Designing a minibinder for a Novosphingobium 8-oxo-dGTP diphosphatase

Target, 8-oxo-dGTP diphosphatase from Novosphingobium: MILPVVAVALLREDGHILMQRRPEGKQHGGLWEFPGGKIDPGEGPIEAALREMDEELGVGLEARALMPVSFAHSDEVHSDERHRVLLLLYMARAWSGDPVAREGQQFAWVAPDALPDLDMPPLDIPLVRDLLRWIGAGATQGK

Starting binder: DSLEEVIKFYEEFIKEILEEYEENGYFSHSMRSYIKKFIKELEDFAEYLPEDKRKELKKLINVLKFLLEVLERINEEKKKKKKK

All structures and binding changes described here were computed, and none was measured in the lab.

Trial 1. Given E11V+Y21W in the starting binder, which served as the first template, the model expected greatly diminished binding. Binder E11 had touched target M1 and I2 and hydrogen-bonded to the I2 backbone, while binder Y21 had rested against target F71. Valine cannot make that side-chain bond, and tryptophan needs more room than tyrosine. The variant could not be placed reliably on the target, so neither explanation could be checked.

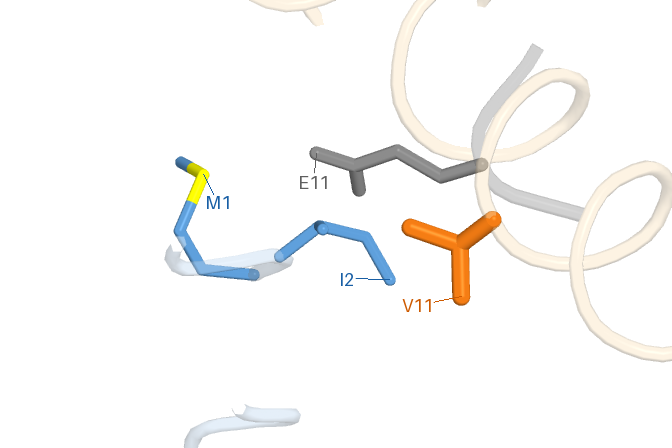
Binder edit E11V near target M1 and I2, with the old side chain gray, the new one orange and target residues blue. In every panel, a dashed line is a polar contact in that particular model; some don't hold up in repeat predictions, and the text doesn't count them.

Trial 2. E69M+R73F was likely a wash for binding, and the template stayed. Binder M69 met target P68 as the glutamate had. Binder F73 still touched target W134 but gave up the arginine's contact with target M67 and its hydrogen bond to the P68 backbone. Either these mattered little or the new hydrophobic surface made up for them.

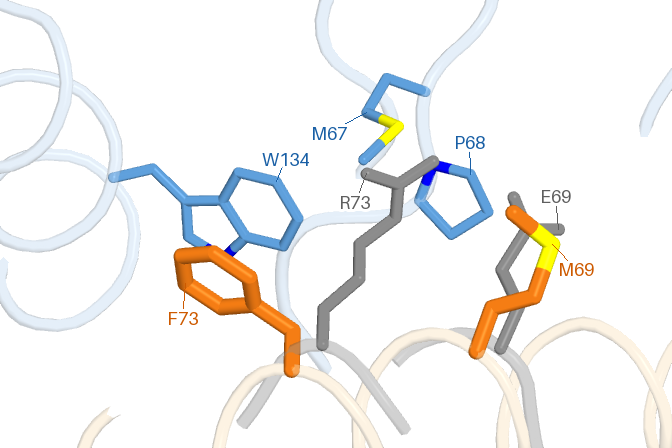
Binder edits R73F+E69M beside target M67, P68 and W134.

Trial 3. As long as N62E+E69A was included, the binder was predicted to outbind the template by a wide margin, and this variant became the new template. Both helix 3 positions kept their partners, binder E62 against target P45 and binder A69 against target P68. Elsewhere, binder K59 reached target G44, binder F66 reached target F71, and binder K81 no longer lay near the like charge of target R133, although binder R73 left target M67. A small alanine may have let the helix settle better, but the contacts did not clearly explain so large a gain.

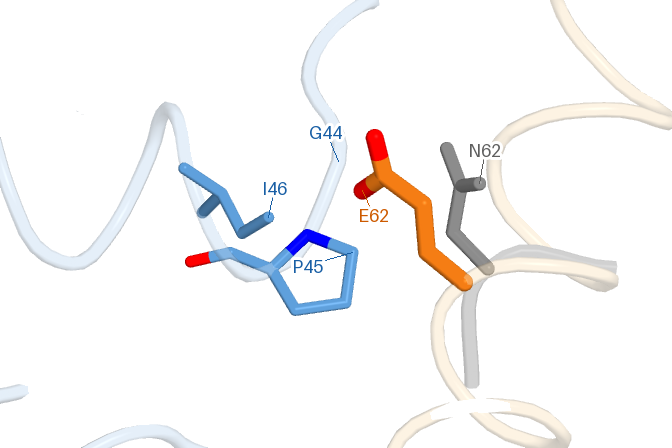
Binder edit N62E beside target G44, P45 and I46.

Trial 4. When E11P+K59E+V63L+E77D was introduced into the template, predicted binding declined sharply. Binder P11 only grazed target I2, and proline tends to disrupt a helix. Binder E59 hydrogen-bonded to the backbone of target E43 but brought its negative charge close to target E47. Binder L63 leaned on target L88, and salt bridges appeared from binder D77 to target R133 and binder K55 to target E47. These gains apparently could not offset the proline, the repulsion or both.

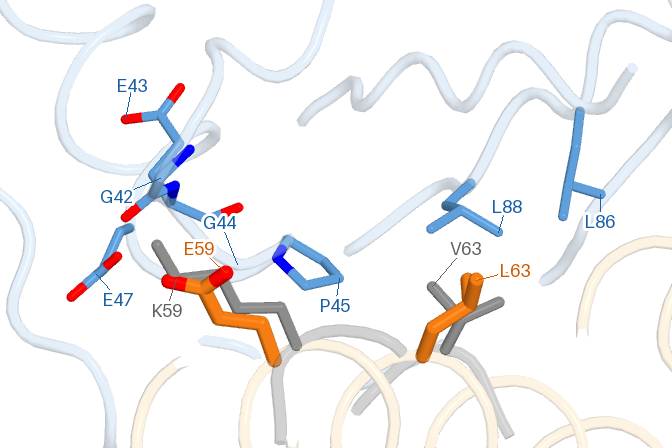
Binder edits K59E+V63L among target E43, G44, P45, E47, L86 and L88.

Trial 5. Given L18Y+E62F, the model expected diminished binding. Binder Y18 added target A72 to the leucine's contacts with F71 and H73, and binder K15 formed a salt bridge with target D75, but binder E22 lost its hydrogen bond to H73. Binder F62 still touched target P45. A large hydrophobic ring may have been a poor fit beside the acidic loop leading into P45, though the two edits could not be separated.

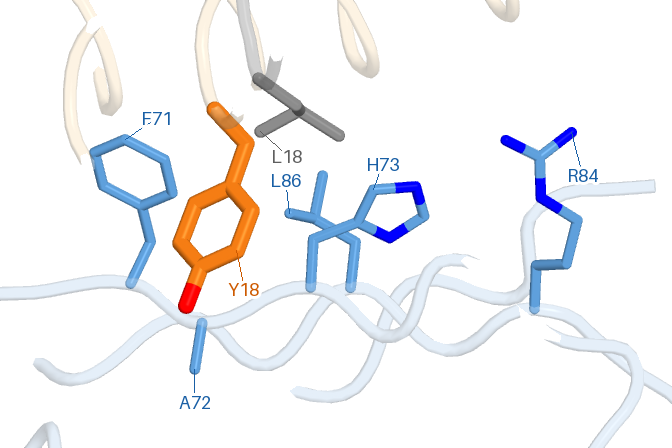
Binder edit L18Y beside target F71, A72, H73, R84 and L86.

Trial 6. L18R+Y21R+K59F+E62I was likely a major setback for binding, and the model found no dependable placement for the variant. In the template, binder L18 and Y21 had both covered target F71, while binder K59 and E62 lay along target E43, G44 and P45. The edits put charges against the aromatic patch and hydrophobic groups against the more polar one, a plausible mismatch at both sites.

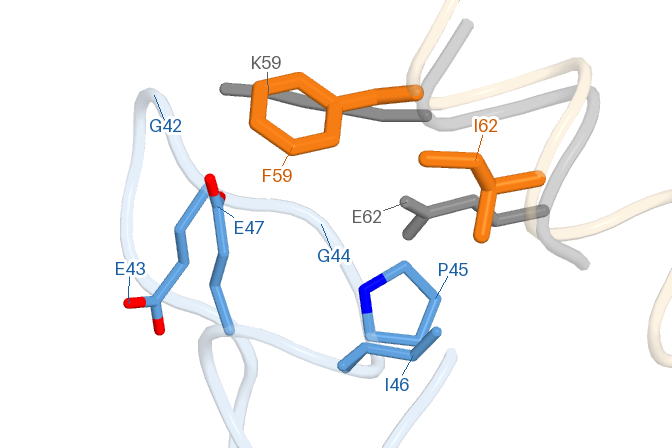
Binder edits K59F+E62I, overlaid on the template's pose, near target residues G42 through E47.

Trial 7. As long as E11D+K59S+E62N+V63I was included, the binder was expected to track the template closely, and the edits were not kept. Binder D11 held target I2 but let go of M1, binder S59 hydrogen-bonded to the target's E43 backbone, and binder N62 stayed on target P45. Binder I63 reached target P4, P45 and L88, where valine had made only glancing contacts. Returning to N62 at no net cost hinted that E69A had mattered in trial 3, although the other edits could have masked a loss.

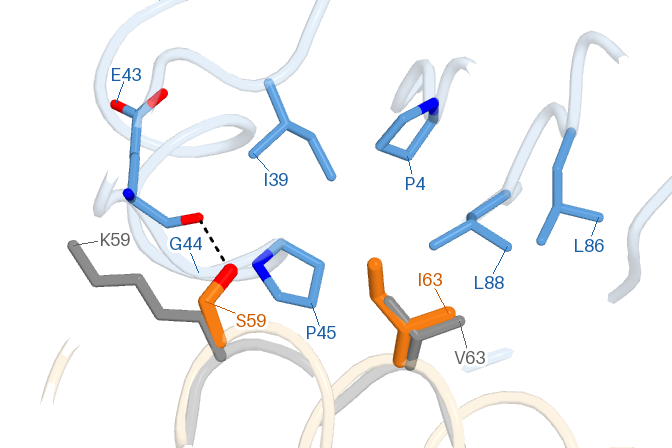
Binder edits K59S+V63I among target P4, E43, G44, P45 and L88.

Trial 8. When L18I+L67H was introduced, predicted binding fell steeply and the complex had no trustworthy structure. Both binder leucines had pressed against target F71, with L18 also touching target H73. Isoleucine branches close to the backbone and histidine is much more polar than leucine, so either could have spoiled the hydrophobic fit around that ring.

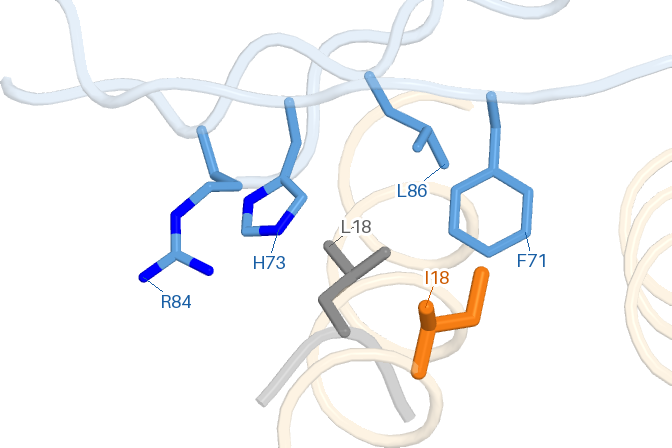
Binder edit L18I, overlaid on the template's pose, near target F71, H73, R84 and L86.

Trial 9. Given E11L+I14E+F66I+V70T, the model expected far weaker binding, in a different pose. Binder F66 had spread over target P68, S70, F71, L88, L89 and Y90, and binder V70 had covered target P68 through F71. Neither replacement held a stable contact, nor did binder L11, and binder E14 merely brushed target M1. Shrinking one central side chain and making another polar probably undermined the hydrophobic core, with the helix 1 edits perhaps adding to the damage.

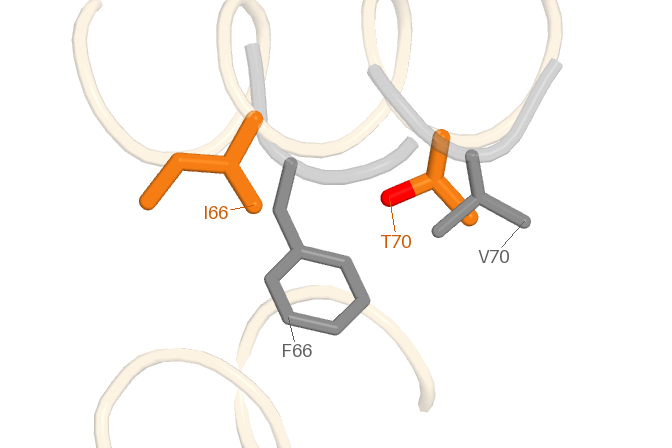
Binder edits F66I+V70T, with the template overlaid on the variant's pose and no target residue near enough to draw.

Trial 10. E11K+L18V was likely a large setback for binding. Binder K11 kept target M1 but lost I2. Binder V18 still touched target F71 and H73 and added L86, while binder K15 came close to the like charge of target R84. The charge reversal, that repulsion or a looser fit by the small valine could each have contributed.

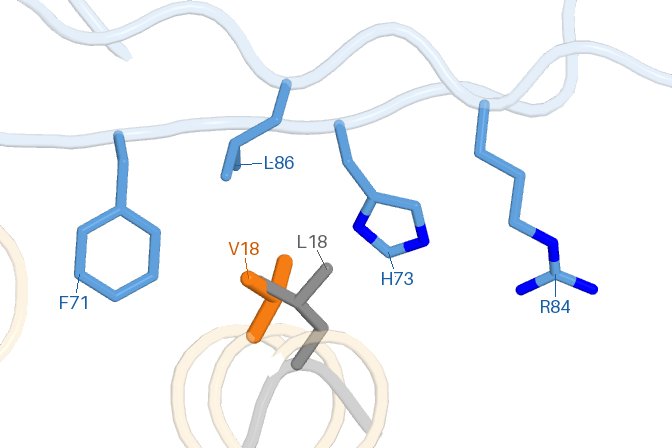
Binder edit L18V beside target F71, H73, R84 and L86.

Trial 11. As long as L18Y+Y21K+V63I+L67I was included, the binder was predicted to outbind the template, and all four edits were carried forward. Binder K21 lay against target F71 as the tyrosine had, but also hydrogen-bonded to its backbone and formed a salt bridge with target D130, despite the nearby positive charge of R129. Lysine suits such a site because its hydrocarbon stem can cover a ring while its tip reaches polar partners. Binder Y18 added target A72, I63 engaged target P4 and L88, and I67 kept target F71. Binder E12 gained a salt bridge with target R84, while binder E22 lost target H73. Y18 thus worked in this company, which cast some suspicion on E62F in trial 5.

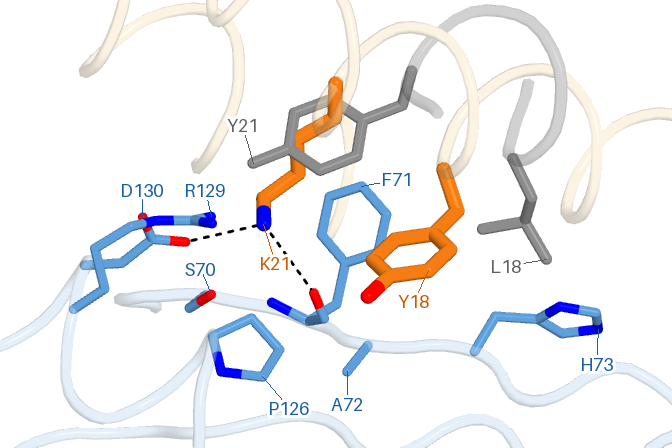
Binder edits L18Y+Y21K near target S70, F71, A72, H73, R129 and D130.

Trial 12. When K59D+F66R+E77A+K81E was introduced into the new template, predicted binding dropped greatly and the binder adopted another pose. None of the new side chains held a lasting contact. Binder K59, E77 and K81 had touched the target lightly at most, whereas binder F66 had filled the site lined by target P68, L88, L89 and Y90. Placing a charge in that largely hydrophobic site was the likeliest cause.

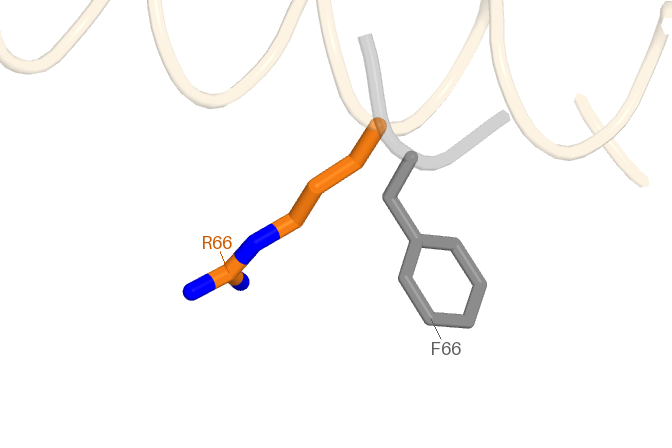
Binder edit F66R, with the template overlaid on the variant's pose and no target residue close enough to show.

Trial 13. Given F66L+A69L, the model expected reduced binding. Binder L66 kept target P68, L88 and Y90 but no longer reached S70 or L89, and binder L69 touched target P68 just as alanine had. Leucine preserved the hydrophobic character of position 66 but seemed too small to replace the ring, and extra bulk at 69 found no new partner.

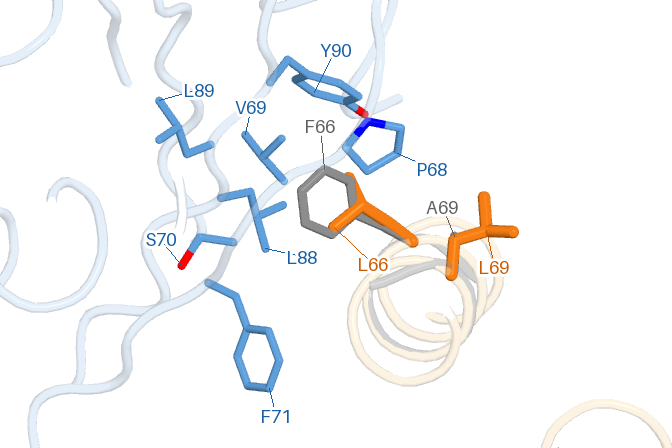
Binder edits F66L+A69L beside target P68, S70, L88, L89 and Y90.

Trial 14. L71V+K84Q was likely an improvement in binding, and the variant became the template. Binder V71 gave up the leucine's contact with target F71, and binder position 84 had no stable contact before or after. Meanwhile, binder K21 gained a hydrogen bond to target S70, and binder K59 settled against target I39. The smaller valine may have let its neighbours sit better, but any such effect was indirect and could not be separated from K84Q.

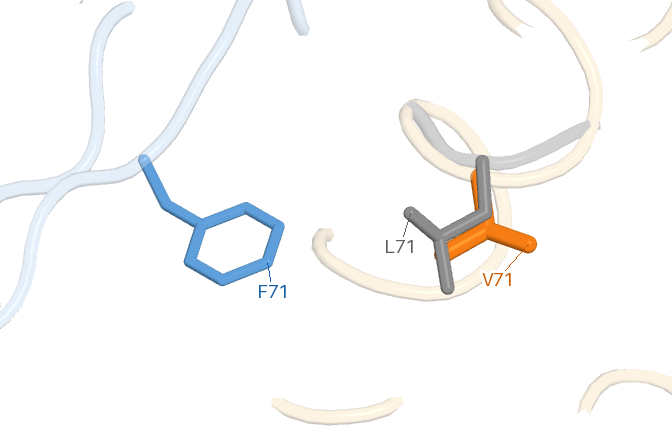
Binder edit L71V near target F71.

Trial 15. As long as E12I+E62D+F66E+A69Y was included, the binder was predicted to underperform the template badly, in a shifted pose. Binder I12 lost the salt bridge with target R84. Binder E66 touched target L88 and hydrogen-bonded to Y90 but abandoned P68, S70 and L89, and binder K21 lost its bond to S70. Binder D62 and Y69 stayed on target P45 and P68, respectively. A new hydrogen bond was apparently poor compensation for the broad coverage of a phenyl ring.

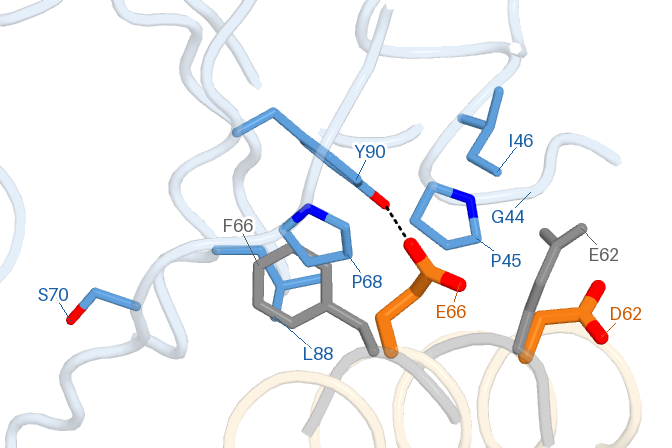
Binder edits F66E+E62D near target P45, P68, S70, L88 and Y90.

Trial 16. When Y18F+K81A was introduced, predicted binding held steady, and the template was retained. Binder F18 met target F71, A72 and H73 as tyrosine had, suggesting that the hydroxyl was dispensable. Binder A81 removed a like-charge pairing with target R133, while binder K21 lost its bond to target S70, so small effects may have cancelled.

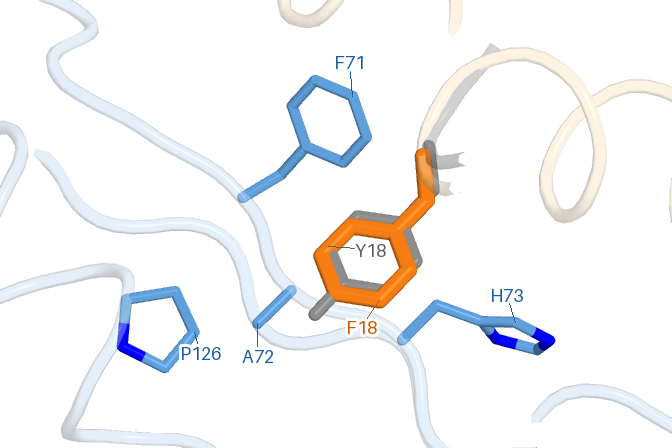
Binder edit Y18F beside target F71, A72, H73 and P126.

Trial 17. Given Y18L+I63M, the model expected much poorer binding. Binder L18 kept the tyrosine's partners and added target L86, binder M63 added target P45 to P4 and L88, and binder E22 regained its bond to target H73. However, binder E12 lost its salt bridge with target R84, K15 left target H73, and K21 lost its bond to target S70. Leucine had served at 18 in earlier templates, so the loss may have reflected its new neighbours or the flexible methionine. The contacts did not fully explain its size.

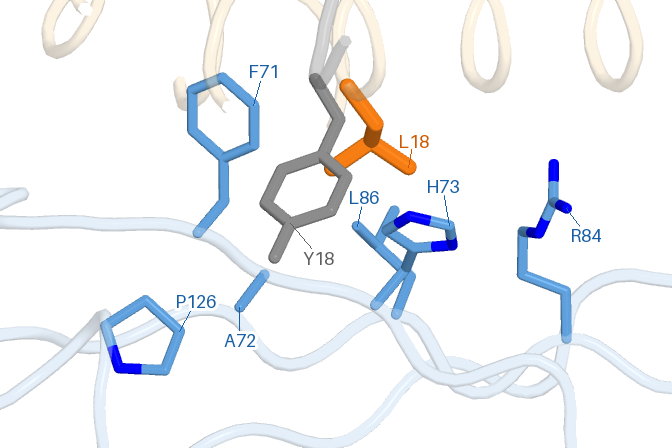
Binder edit Y18L beside target F71, A72, H73, R84 and L86.

Trial 18. K59G+E62D was likely a wash for binding and was not adopted. Binder G59 lost the lysine's contact with target I39 and only skimmed E43 and P45, while binder D62 stayed against P45. As in trial 7, this edge of the interface seemed to tolerate shorter side chains.

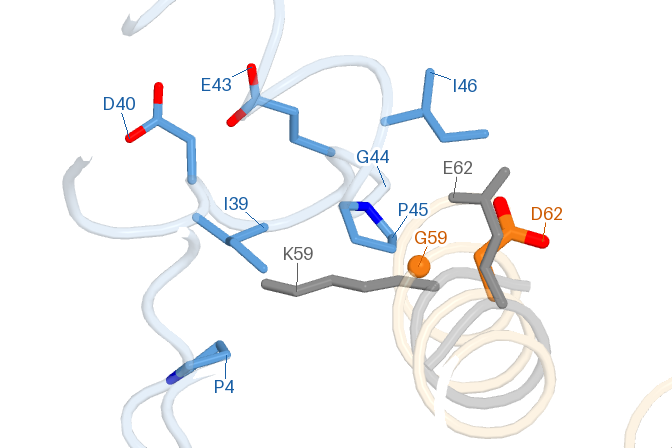
Binder edits K59G+E62D near target I39, E43, G44 and P45.

The best design overall came from trial 14 and carried L18Y+Y21K+N62E+V63I+L67I+E69A+L71V+K84Q. It was predicted to bind far better than the starting binder, with a confidently modelled interface.

Final binder: DSLEEVIKFYEEFIKEIYEEKEENGYFSHSMRSYIKKFIKELEDFAEYLPEDKRKELKKLIEILKFILAVVERINEEKKKKKKQ

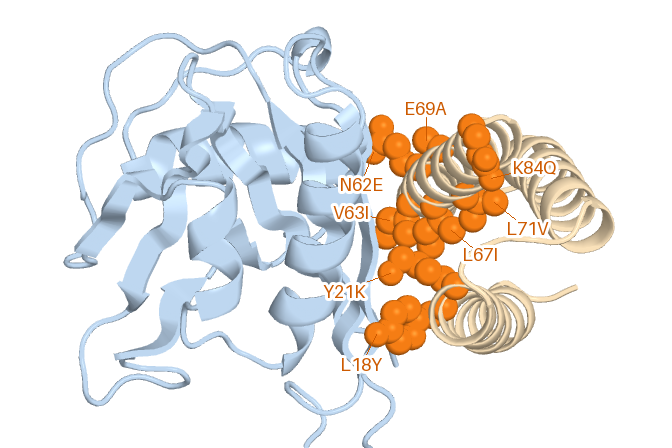
The final complex, with the target pale blue, the binder pale orange and side chains that differ from the start shown as orange spheres.

The predictions favored a hydrophobic core laid across the target's strands, around P68 through H73 and L88 through Y90. Binder F66 appeared central, since every variant that replaced it fared worse, though always with other edits present. Around it, the favored binder had V70 over target P68 through F71, I63 against target P4 and L88, I67 against target F71, and the small residues A69 and V71. In this setting, binder position 18 suited tyrosine or phenylalanine against target F71, A72 and H73.

At the rim, the predictions favored polar side chains with specific partners: binder K21 reaching target S70, the F71 backbone and D130, binder E12 paired with target R84, and binder K15 with target D75. Binder position 11, beside target M1 and I2, fared best when acidic, and position 62, beside target P45, when acidic or polar. Position 59 tolerated serine or glycine. The changes to avoid, judged from combined edits, were charged or smaller residues at 66, polar substitutions at 67 or 70, hydrophobic residues at 62, and loss of the acid at 11.